# Substitutions in a minibinder against an ArsR family transcriptional regulator

The target was a bacterial ArsR family transcriptional regulator.

Target sequence: MPITRRQFELGIDDAMARCMETIHQYLAERRDEAFTADEIFEGLRTELLEAVHSGLQSEFLRLEVPPSLVGHMARGTVNIALEKLCELGAVASRQIGGRKYYAYERELPPLR

Starting binder sequence: MSEEELENLELIEEFLEAAQELKRFLQELVREGHEREVKKLLRYMAESLLHYFKSKLRGEDAEDYIPYIEEVLEELVKEIEKLIKEKKEKSQ

In silico complex, binder last:
């Protein structure tokens, strides 16, 4: 199945595109606030852990992926997705008090 | 030592433990015959770990640690790729 030109330009597969859409929607519903990556992860913990676990499990059939690794992967995936969303201009970031905060900026153009 | 410097040292210890856990998991998968899947996901798993720990480092000394964690992860990737290559050569 081909990927879109935008996916090609960003270097993202469908799983990353879904993660970006989920994070963007989370921020779009909370436009008056800004969040650290940790806070975004906590707000989407169940969805992100399930998606990463499911993706890894589908590749490694019948192998148990260590839970701590799934956790680190999910947190890392949030940071990668946020960087890509900032690159697109859909999310803004700013260092405040030594922490990096992310906020909704504008609509996310179609990734898929 | 500042609070930020102490926190960064603790983060580096956590990183090294996580990197070792990732390495052991991938080595086990290669030994169990999952080298194709490991090749597909190796860079993603390393990048995810990198971006998580990179995001946690604070202050001016964070710039010193980032090249270090990048190097540790690149070395991990090379070790796993080498293991996969050696397994392929043995099977020929």
């Amino acid at each position: 199945m081909p990927i879109t030109r935008r996916q090609f330009e960003l270097g993202i597969d469908d799983a990353m595109a879904r993660c970006m859409e989920t994070i963007h929607q989370y921020l779009a519903e909370r436009r008056d606030e800004a969040f650290t990556a940790d806070e975004i992860f906590e707000g989407l913990r169940t969805e992100l852990l399930e998606a990463v676990h499911s993706g890894l499990q589908s590749e490694f059939l019948r192998l148990e992926v260590p839970p701590s690794l799934v956790g680190h992967m999910a947190r890392g995936t949030v940071n990668i997705a946020l960087e890509k969303l900032c690159e697109l201009g859909a999310v803004a970031s700013r260092q405040i008090g030594g922490r990096k905060y992310y906020a909704y900026e504008r609509e996310l153009p179609p990734l898929r | 030592m500042s609070e930020e410097e102490l926190e960064n040292l603790e983060l580096i210890e956590e990183f090294l433990e996580a990197a070792q856990e990732l390495k052991r998991f991938l080595q086990e998968l290669v030994r169990e015959g999952h080298e194709r899947e490991v090749k597909k996901l190796l860079r993603y798993m390393a990048e995810s770990l990198l971006h998580y720990f990179k995001s946690k480092l604070r202050g001016e000394d964070a710039e010193d640690y980032i090249p270090y964690i990048e190097e540790v992860l690149e070395e991990l990737v090379k070790e796993i790729e080498k293991l996969i290559k050696e397994k392929k050569e043995k099977s020929q």

All structures here were computed models of the binder with its target, and all outcomes were predictions rather than measurements.

## A18V+Y52G

The double mutant A18V+Y52G ranked better than the starting design and became the baseline, the design on which further substitutions were made. In the binder's first helix, Ala18 had only grazed target His72, whereas the larger Val18 packed against it. In the second helix, Tyr52 had rested on target His72 and Arg75, and Gly52 made only faint contact with target Gly76 and Asn79.

Binder Tyr44 also reached target Leu56, while binder Lys56 lost its salt bridge to target Asp38 and ended up near the positive Arg75. Valine may have fitted the histidine better, or removing the tyrosine may have let the helices settle together, but the two effects could not be separated.

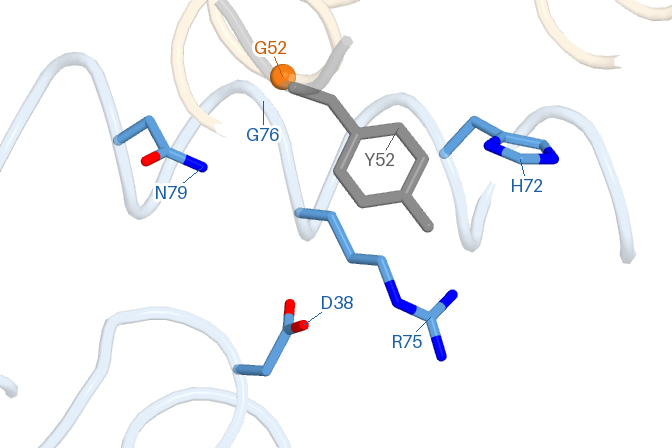
Y52G with target Asp38, His72, Arg75, Gly76 and Asn79, with the old side chain in gray, the new residue in orange and the target's residues in blue. Throughout, dashed lines are the polar contacts of just the one model drawn; the discussion ignores those that don't recur across predictions.

## H51K

H51K, in the second helix, ranked better than the baseline and was carried forward. Binder His51 had packed against target Ile80. Lys51 kept that contact and formed a salt bridge with target Glu83. Lysine probably suited this spot because its hydrocarbon stem could lie along the isoleucine while its charged tip reached the glutamate. Elsewhere, binder Lys40 gained packing against target Glu59, and binder Tyr44 left target Leu56.

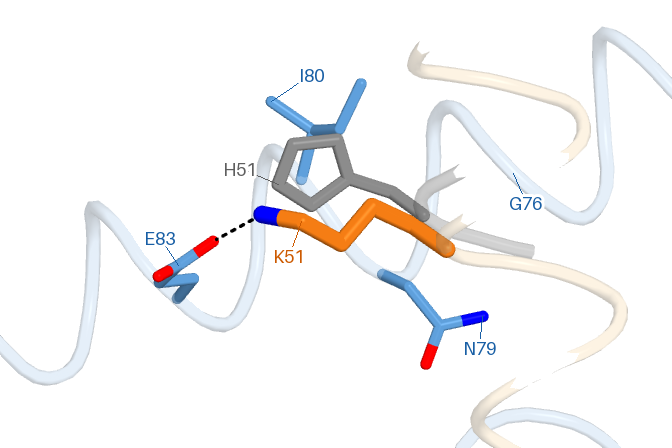
H51K beside target Gly76, Asn79, Ile80 and Glu83.

## S55F+K56R

Combining S55F and K56R near the end of the second helix gave a mutant that ranked far worse, and the baseline stayed as it was. Binder Ser55 had hydrogen-bonded to target Asn79, which Phe55 could only lean against. Arg56 no longer sat by target Arg75 as Lys56 had, but found no lasting partner. Binder Tyr44 regained target Leu56, and binder Glu37 lost its packing with target Glu59. Replacing a small hydrogen-bonding group with a bulky ring was a plausible cause, although neither substitution was tested alone.

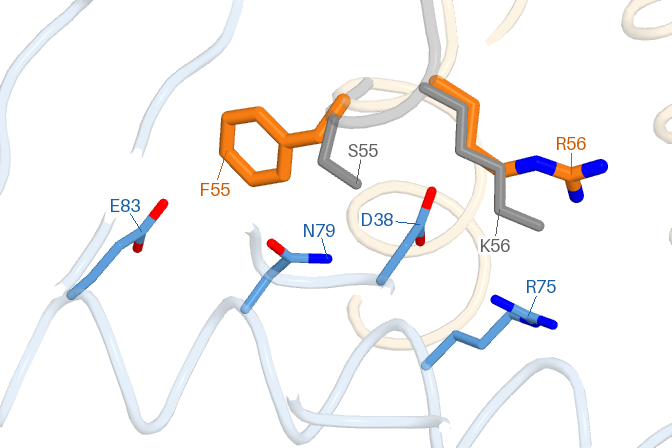
S55F+K56R with target Asp38, Arg75, Asn79 and Glu83.

## R58L

With R58L the ranking was essentially unchanged, and the substitution was not kept. Position 58 lay in the loop after the binder's second helix, where neither arginine nor leucine held a consistent contact with the target in this comparison. That would explain why exchanging a charged side chain for a hydrophobic one mattered so little.

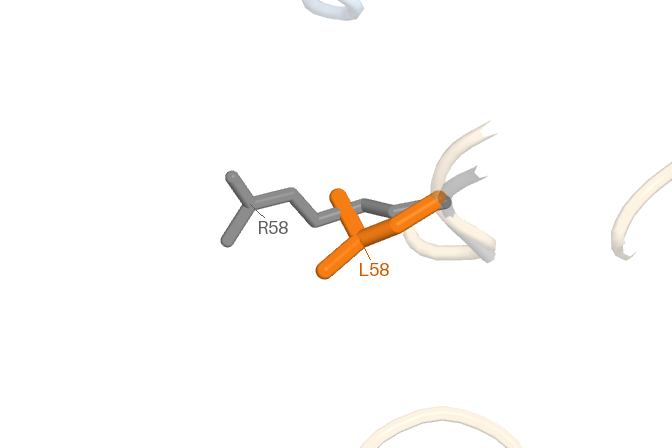
R58L, with no target residue near enough to be drawn.

## L41F+S48K

The L41F+S48K mutant ranked far worse than the baseline and was dropped. Both positions lay on the binder's second helix. Leu41 had packed against target Glu59 and Phe60, and Phe41 kept only Phe60. Ser48 had sat against target Met73 and Gly76, while Lys48 touched Met73 and hydrogen-bonded to target Thr77.

Binder Tyr44 lost its own hydrogen bond to Thr77, and binder Glu37 and Lys40 stopped packing against Glu59. The larger side chains may have disturbed the seating of the helix, but this mutant did not show how much each contributed.

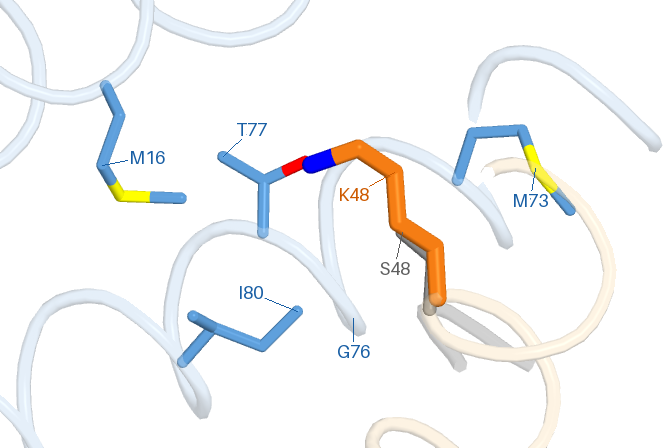
S48K among target Met16, Met73, Gly76, Thr77 and Ile80.

## L22F+L41F

L22F+L41F ranked worse, so both leucines stayed. In the binder's first helix, Phe22 lay against target Leu69 just as Leu22 had, with no new partner to show for its size. Binder Phe41 this time kept target Glu59 and lost Phe60. Binder Glu37 and Lys40 again lost their packing with Glu59. Because that loss appeared in both mutants carrying L41F, the ring may have fitted poorly there, though a cost from L22F remained possible.

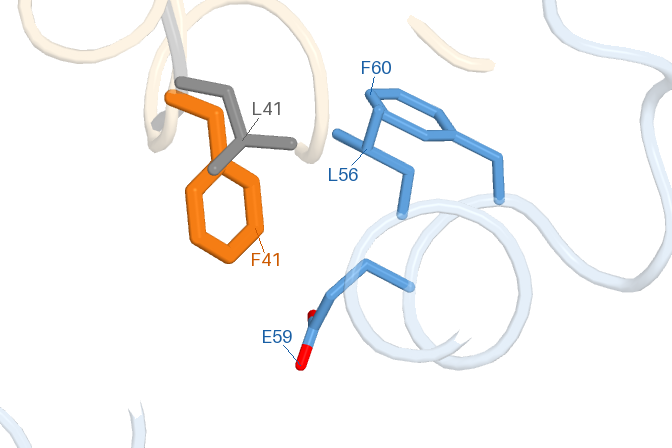
L41F next to target Leu56, Glu59 and Phe60.

## E47N

The single substitution E47N, in the second helix, ranked worse and was not adopted. Binder Glu47 had packed against target Ile80, which Asn47 scarcely reached. Asparagine is shorter by one methylene group, so the likely cost was the loss of cover over this hydrophobic side chain. The substitution also removed a negative charge, whose role the contacts did not reveal.

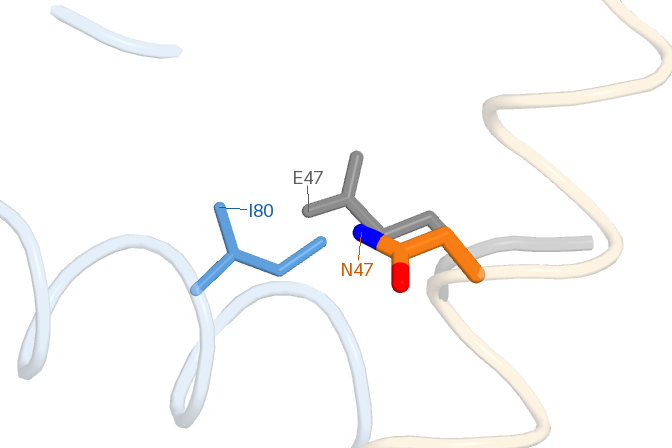
E47N with target Ile80.

## V18Y

V18Y ranked far worse than the baseline, which kept its valine. Binder Val18 had packed against target His72. Tyr18 touched both His72 and target Ser68, and binder Glu14 gained a hydrogen bond to His72. These added contacts did not account for the drop. One possibility was that the space between the helices accommodated a compact side chain but was strained by an aromatic ring.

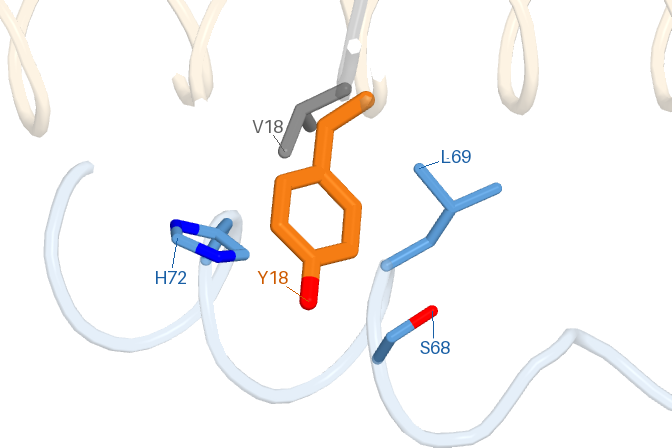
V18Y alongside target Ser68, Leu69 and His72.

## K56Q

The K56Q mutant ranked about level with the baseline and was not carried forward. Binder Lys56 had placed its positive charge close to target Arg75, whereas neutral Gln56 only brushed target Asp38 and Arg75. Removing the apparent repulsion brought no clear benefit, suggesting that it had cost little, perhaps because both charged side chains were long and flexible.

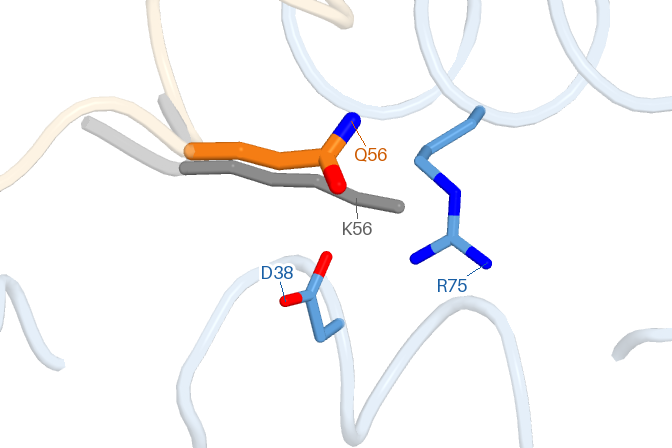
K56Q with target Asp38 and Arg75.

## K56A

At the same position, K56A ranked worse, and Lys56 remained. Binder Ala56 escaped the like charge of target Arg75 but made no persistent contact with the target. Binder Glu14 meanwhile gained packing and a hydrogen bond with target His72. The contacts offered no clear reason for the decline. Since glutamine had been tolerated, a longer polar side chain may have suited this edge of the interface better than a methyl group.

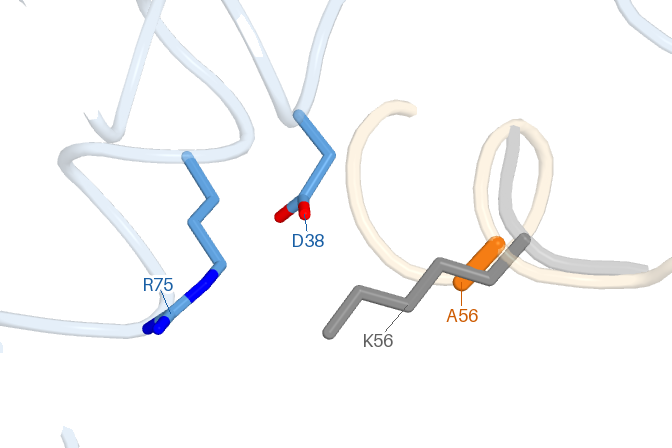
K56A with target Asp38 and Arg75.

## L22R

L22R, in the first helix, ranked far worse and was discarded. Binder Leu22 had made a hydrophobic contact with target Leu69. The arginine mutant could not be placed reliably on the target, so its contacts were unknown. Burying a charge without a compensating partner is costly, and doing so against a leucine probably disrupted this nonpolar part of the interface.

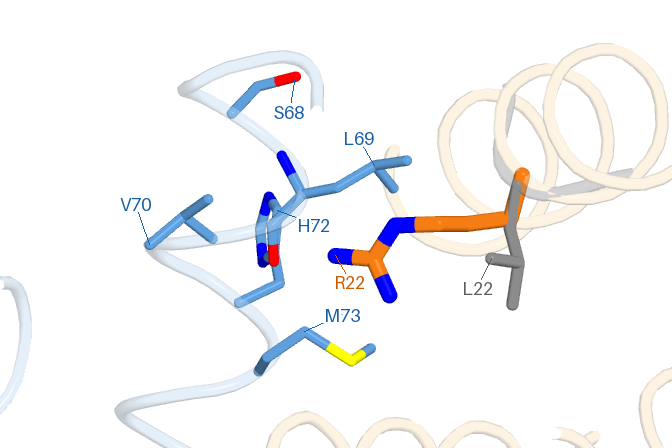
L22R laid onto the earlier design's pose, with target Ser68, Leu69, Val70, His72 and Met73.

## H34L+K54T

Together, H34L and K54T ranked better, and this mutant became the new baseline. Early in the binder's second helix, His34 had packed against Leu63 in a target loop, while Leu34 lightly touched target Glu59, Phe60 and Arg62. At the other end of the helix, neither Lys54 nor Thr54 engaged the target consistently.

The first helix gained contacts with that loop, binder Phe25 meeting target Glu64 and binder Glu28 meeting Leu63. Leu34 may have allowed a better fit around the loop, but an indirect contribution from K54T could not be excluded.

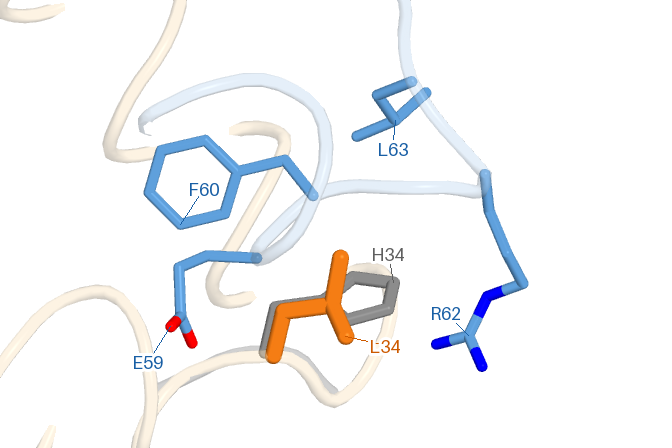
H34L near target Glu59, Phe60, Arg62 and Leu63.

## S48K+S55G

S48K+S55G ranked worse than the new baseline and was set aside. Binder Ser48 had packed against target Met73 and Gly76, and Lys48 exchanged Gly76 for Ile80. Binder position 55 only skimmed target Asn79, whether as serine or glycine.

Along the second helix, binder Lys40, Leu41 and Tyr44 gained contacts with target Phe60, Leu63 and Met73, respectively. In the first helix, however, binder Phe25 and Leu29 lost Phe60, and Glu28 lost Leu63. The pattern suggested that the binder had shifted at the expense of its first helix.

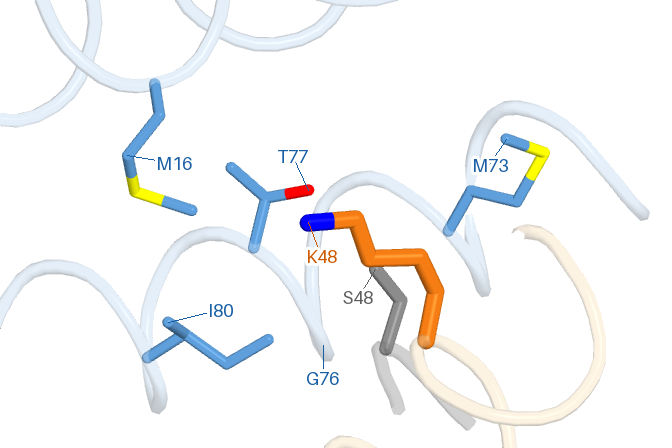
S48K from the S48K+S55G mutant, with target Met16, Met73, Gly76, Thr77 and Ile80.

## S48K

On its own, S48K ranked far worse, leaving the baseline unchanged. Binder Lys48 kept the serine's contacts with target Met73 and Gly76 and added Thr77 and Ile80. Yet binder Phe25 and Leu29 again came away from target Phe60, and binder Glu28 from target Leu63.

A glycine on a helix face lets a neighboring helix approach closely, so a long side chain opposite Gly76 probably acted as a wedge. The milder drop with S55G hinted at some compensation, which the contacts at position 55 did not explain.

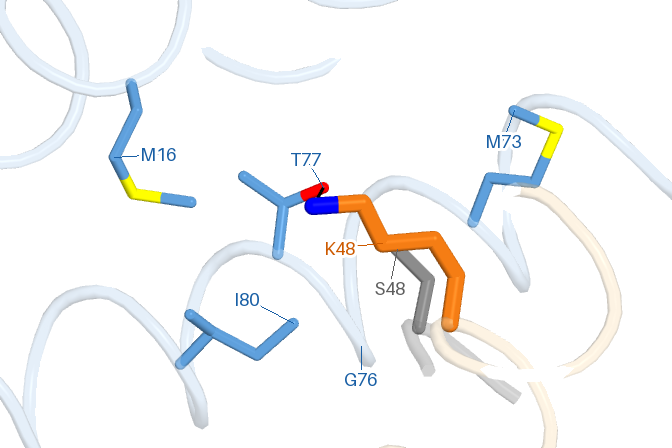
S48K alone, with target Met16, Met73, Gly76, Thr77 and Ile80.

## L29V

The L29V mutant ranked better and took over as the baseline. Late in the binder's first helix, Val29 packed against target Phe60 and Leu63, as Leu29 had. Binder Leu34 now settled against Phe60, while binder Glu28 lost target Leu63 and binder Leu49 lost target Met73. The shorter valine may have preserved the hydrophobic contact while leaving room for Leu34 to close around the target's ring.

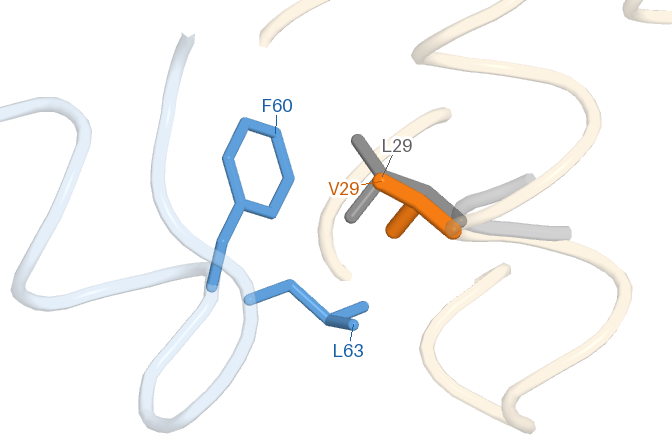
L29V with target Phe60 and Leu63.

## S48K on the L29V baseline

Made on the baseline carrying Val29, S48K ranked far worse, and Ser48 was retained. Binder Lys48 again reached beyond the serine's partners, target Met73 and Gly76, to Thr77 and Ile80. Binder Lys40 gained target Phe60 and binder Tyr44 gained Met73. In the first helix, binder Leu22 lost Met73, and Phe25 and Val29 lost Phe60. This repetition supported the inference that bulk at position 48 bought local contacts by loosening hydrophobic packing farther away.

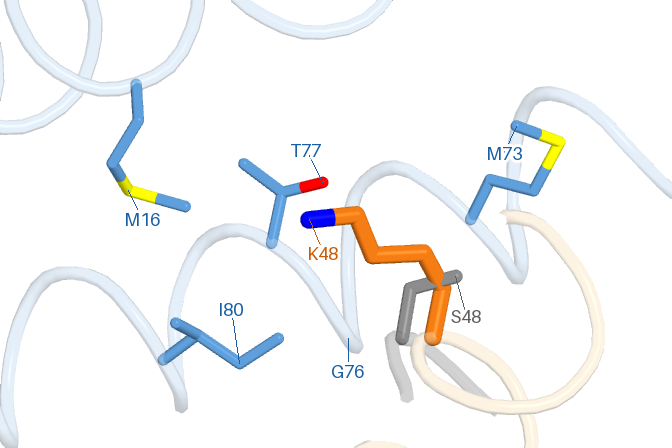
S48K on the L29V baseline, with target Met16, Met73, Gly76, Thr77 and Ile80.

## A18V+L29V+H34L+H51K+Y52G+K54T

The best design overall carried A18V+L29V+H34L+H51K+Y52G+K54T. It ranked far better than the starting design, and its interface was predicted with confidence.

Final binder sequence: MSEEELENLELIEEFLEVAQELKRFLQEVVREGLEREVKKLLRYMAESLLKGFTSKLRGEDAEDYIPYIEEVLEELVKEIEKLIKEKKEKSQ

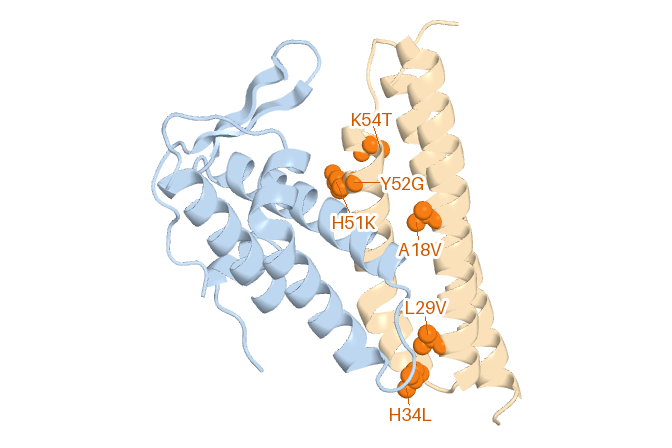
The whole final complex, with the target in pale blue, the binder in pale orange and the side chains that differ from the start as orange spheres.

## What the predictions favored

The predictions favored a hydrophobic center, with binder Leu22, Phe25, Val29, Leu34, Leu41 and Met45 covering a target surface formed by Leu56, Phe60, Leu63, Leu69 and Met73. Valine was preferred to leucine at position 29. Binder Val18, Leu49 and Phe53 gathered around target His72. Near target Gly76 the favored binder residues were small, Ser48 and Gly52, although Gly52, like Val18, Leu34 and Thr54, was introduced only as part of a pair.

Around this center, the models favored polar side chains long enough to reach their partners. Binder Glu47 and Lys51 lay over target Ile80, with Lys51 also pairing with target Glu83, and binder Lys40 paired with target Glu59. Binder Glu21, Tyr44 and Ser55 hydrogen-bonded to target Ser68, Thr77 and Asn79, respectively.

On the binder, the predictions disfavored arginine at position 22, lysine at 48, tyrosine at 18, and shortening to asparagine at 47 or alanine at 56. Phenylalanine at 22, 41 or 55 appeared only in double mutants that lost ground, making it a less certain warning. Removing the positive charge at 56 or 58 brought no gain. Overall, the predictions favored compact side chains that kept both binder helices seated on the target over larger ones that merely added local contacts.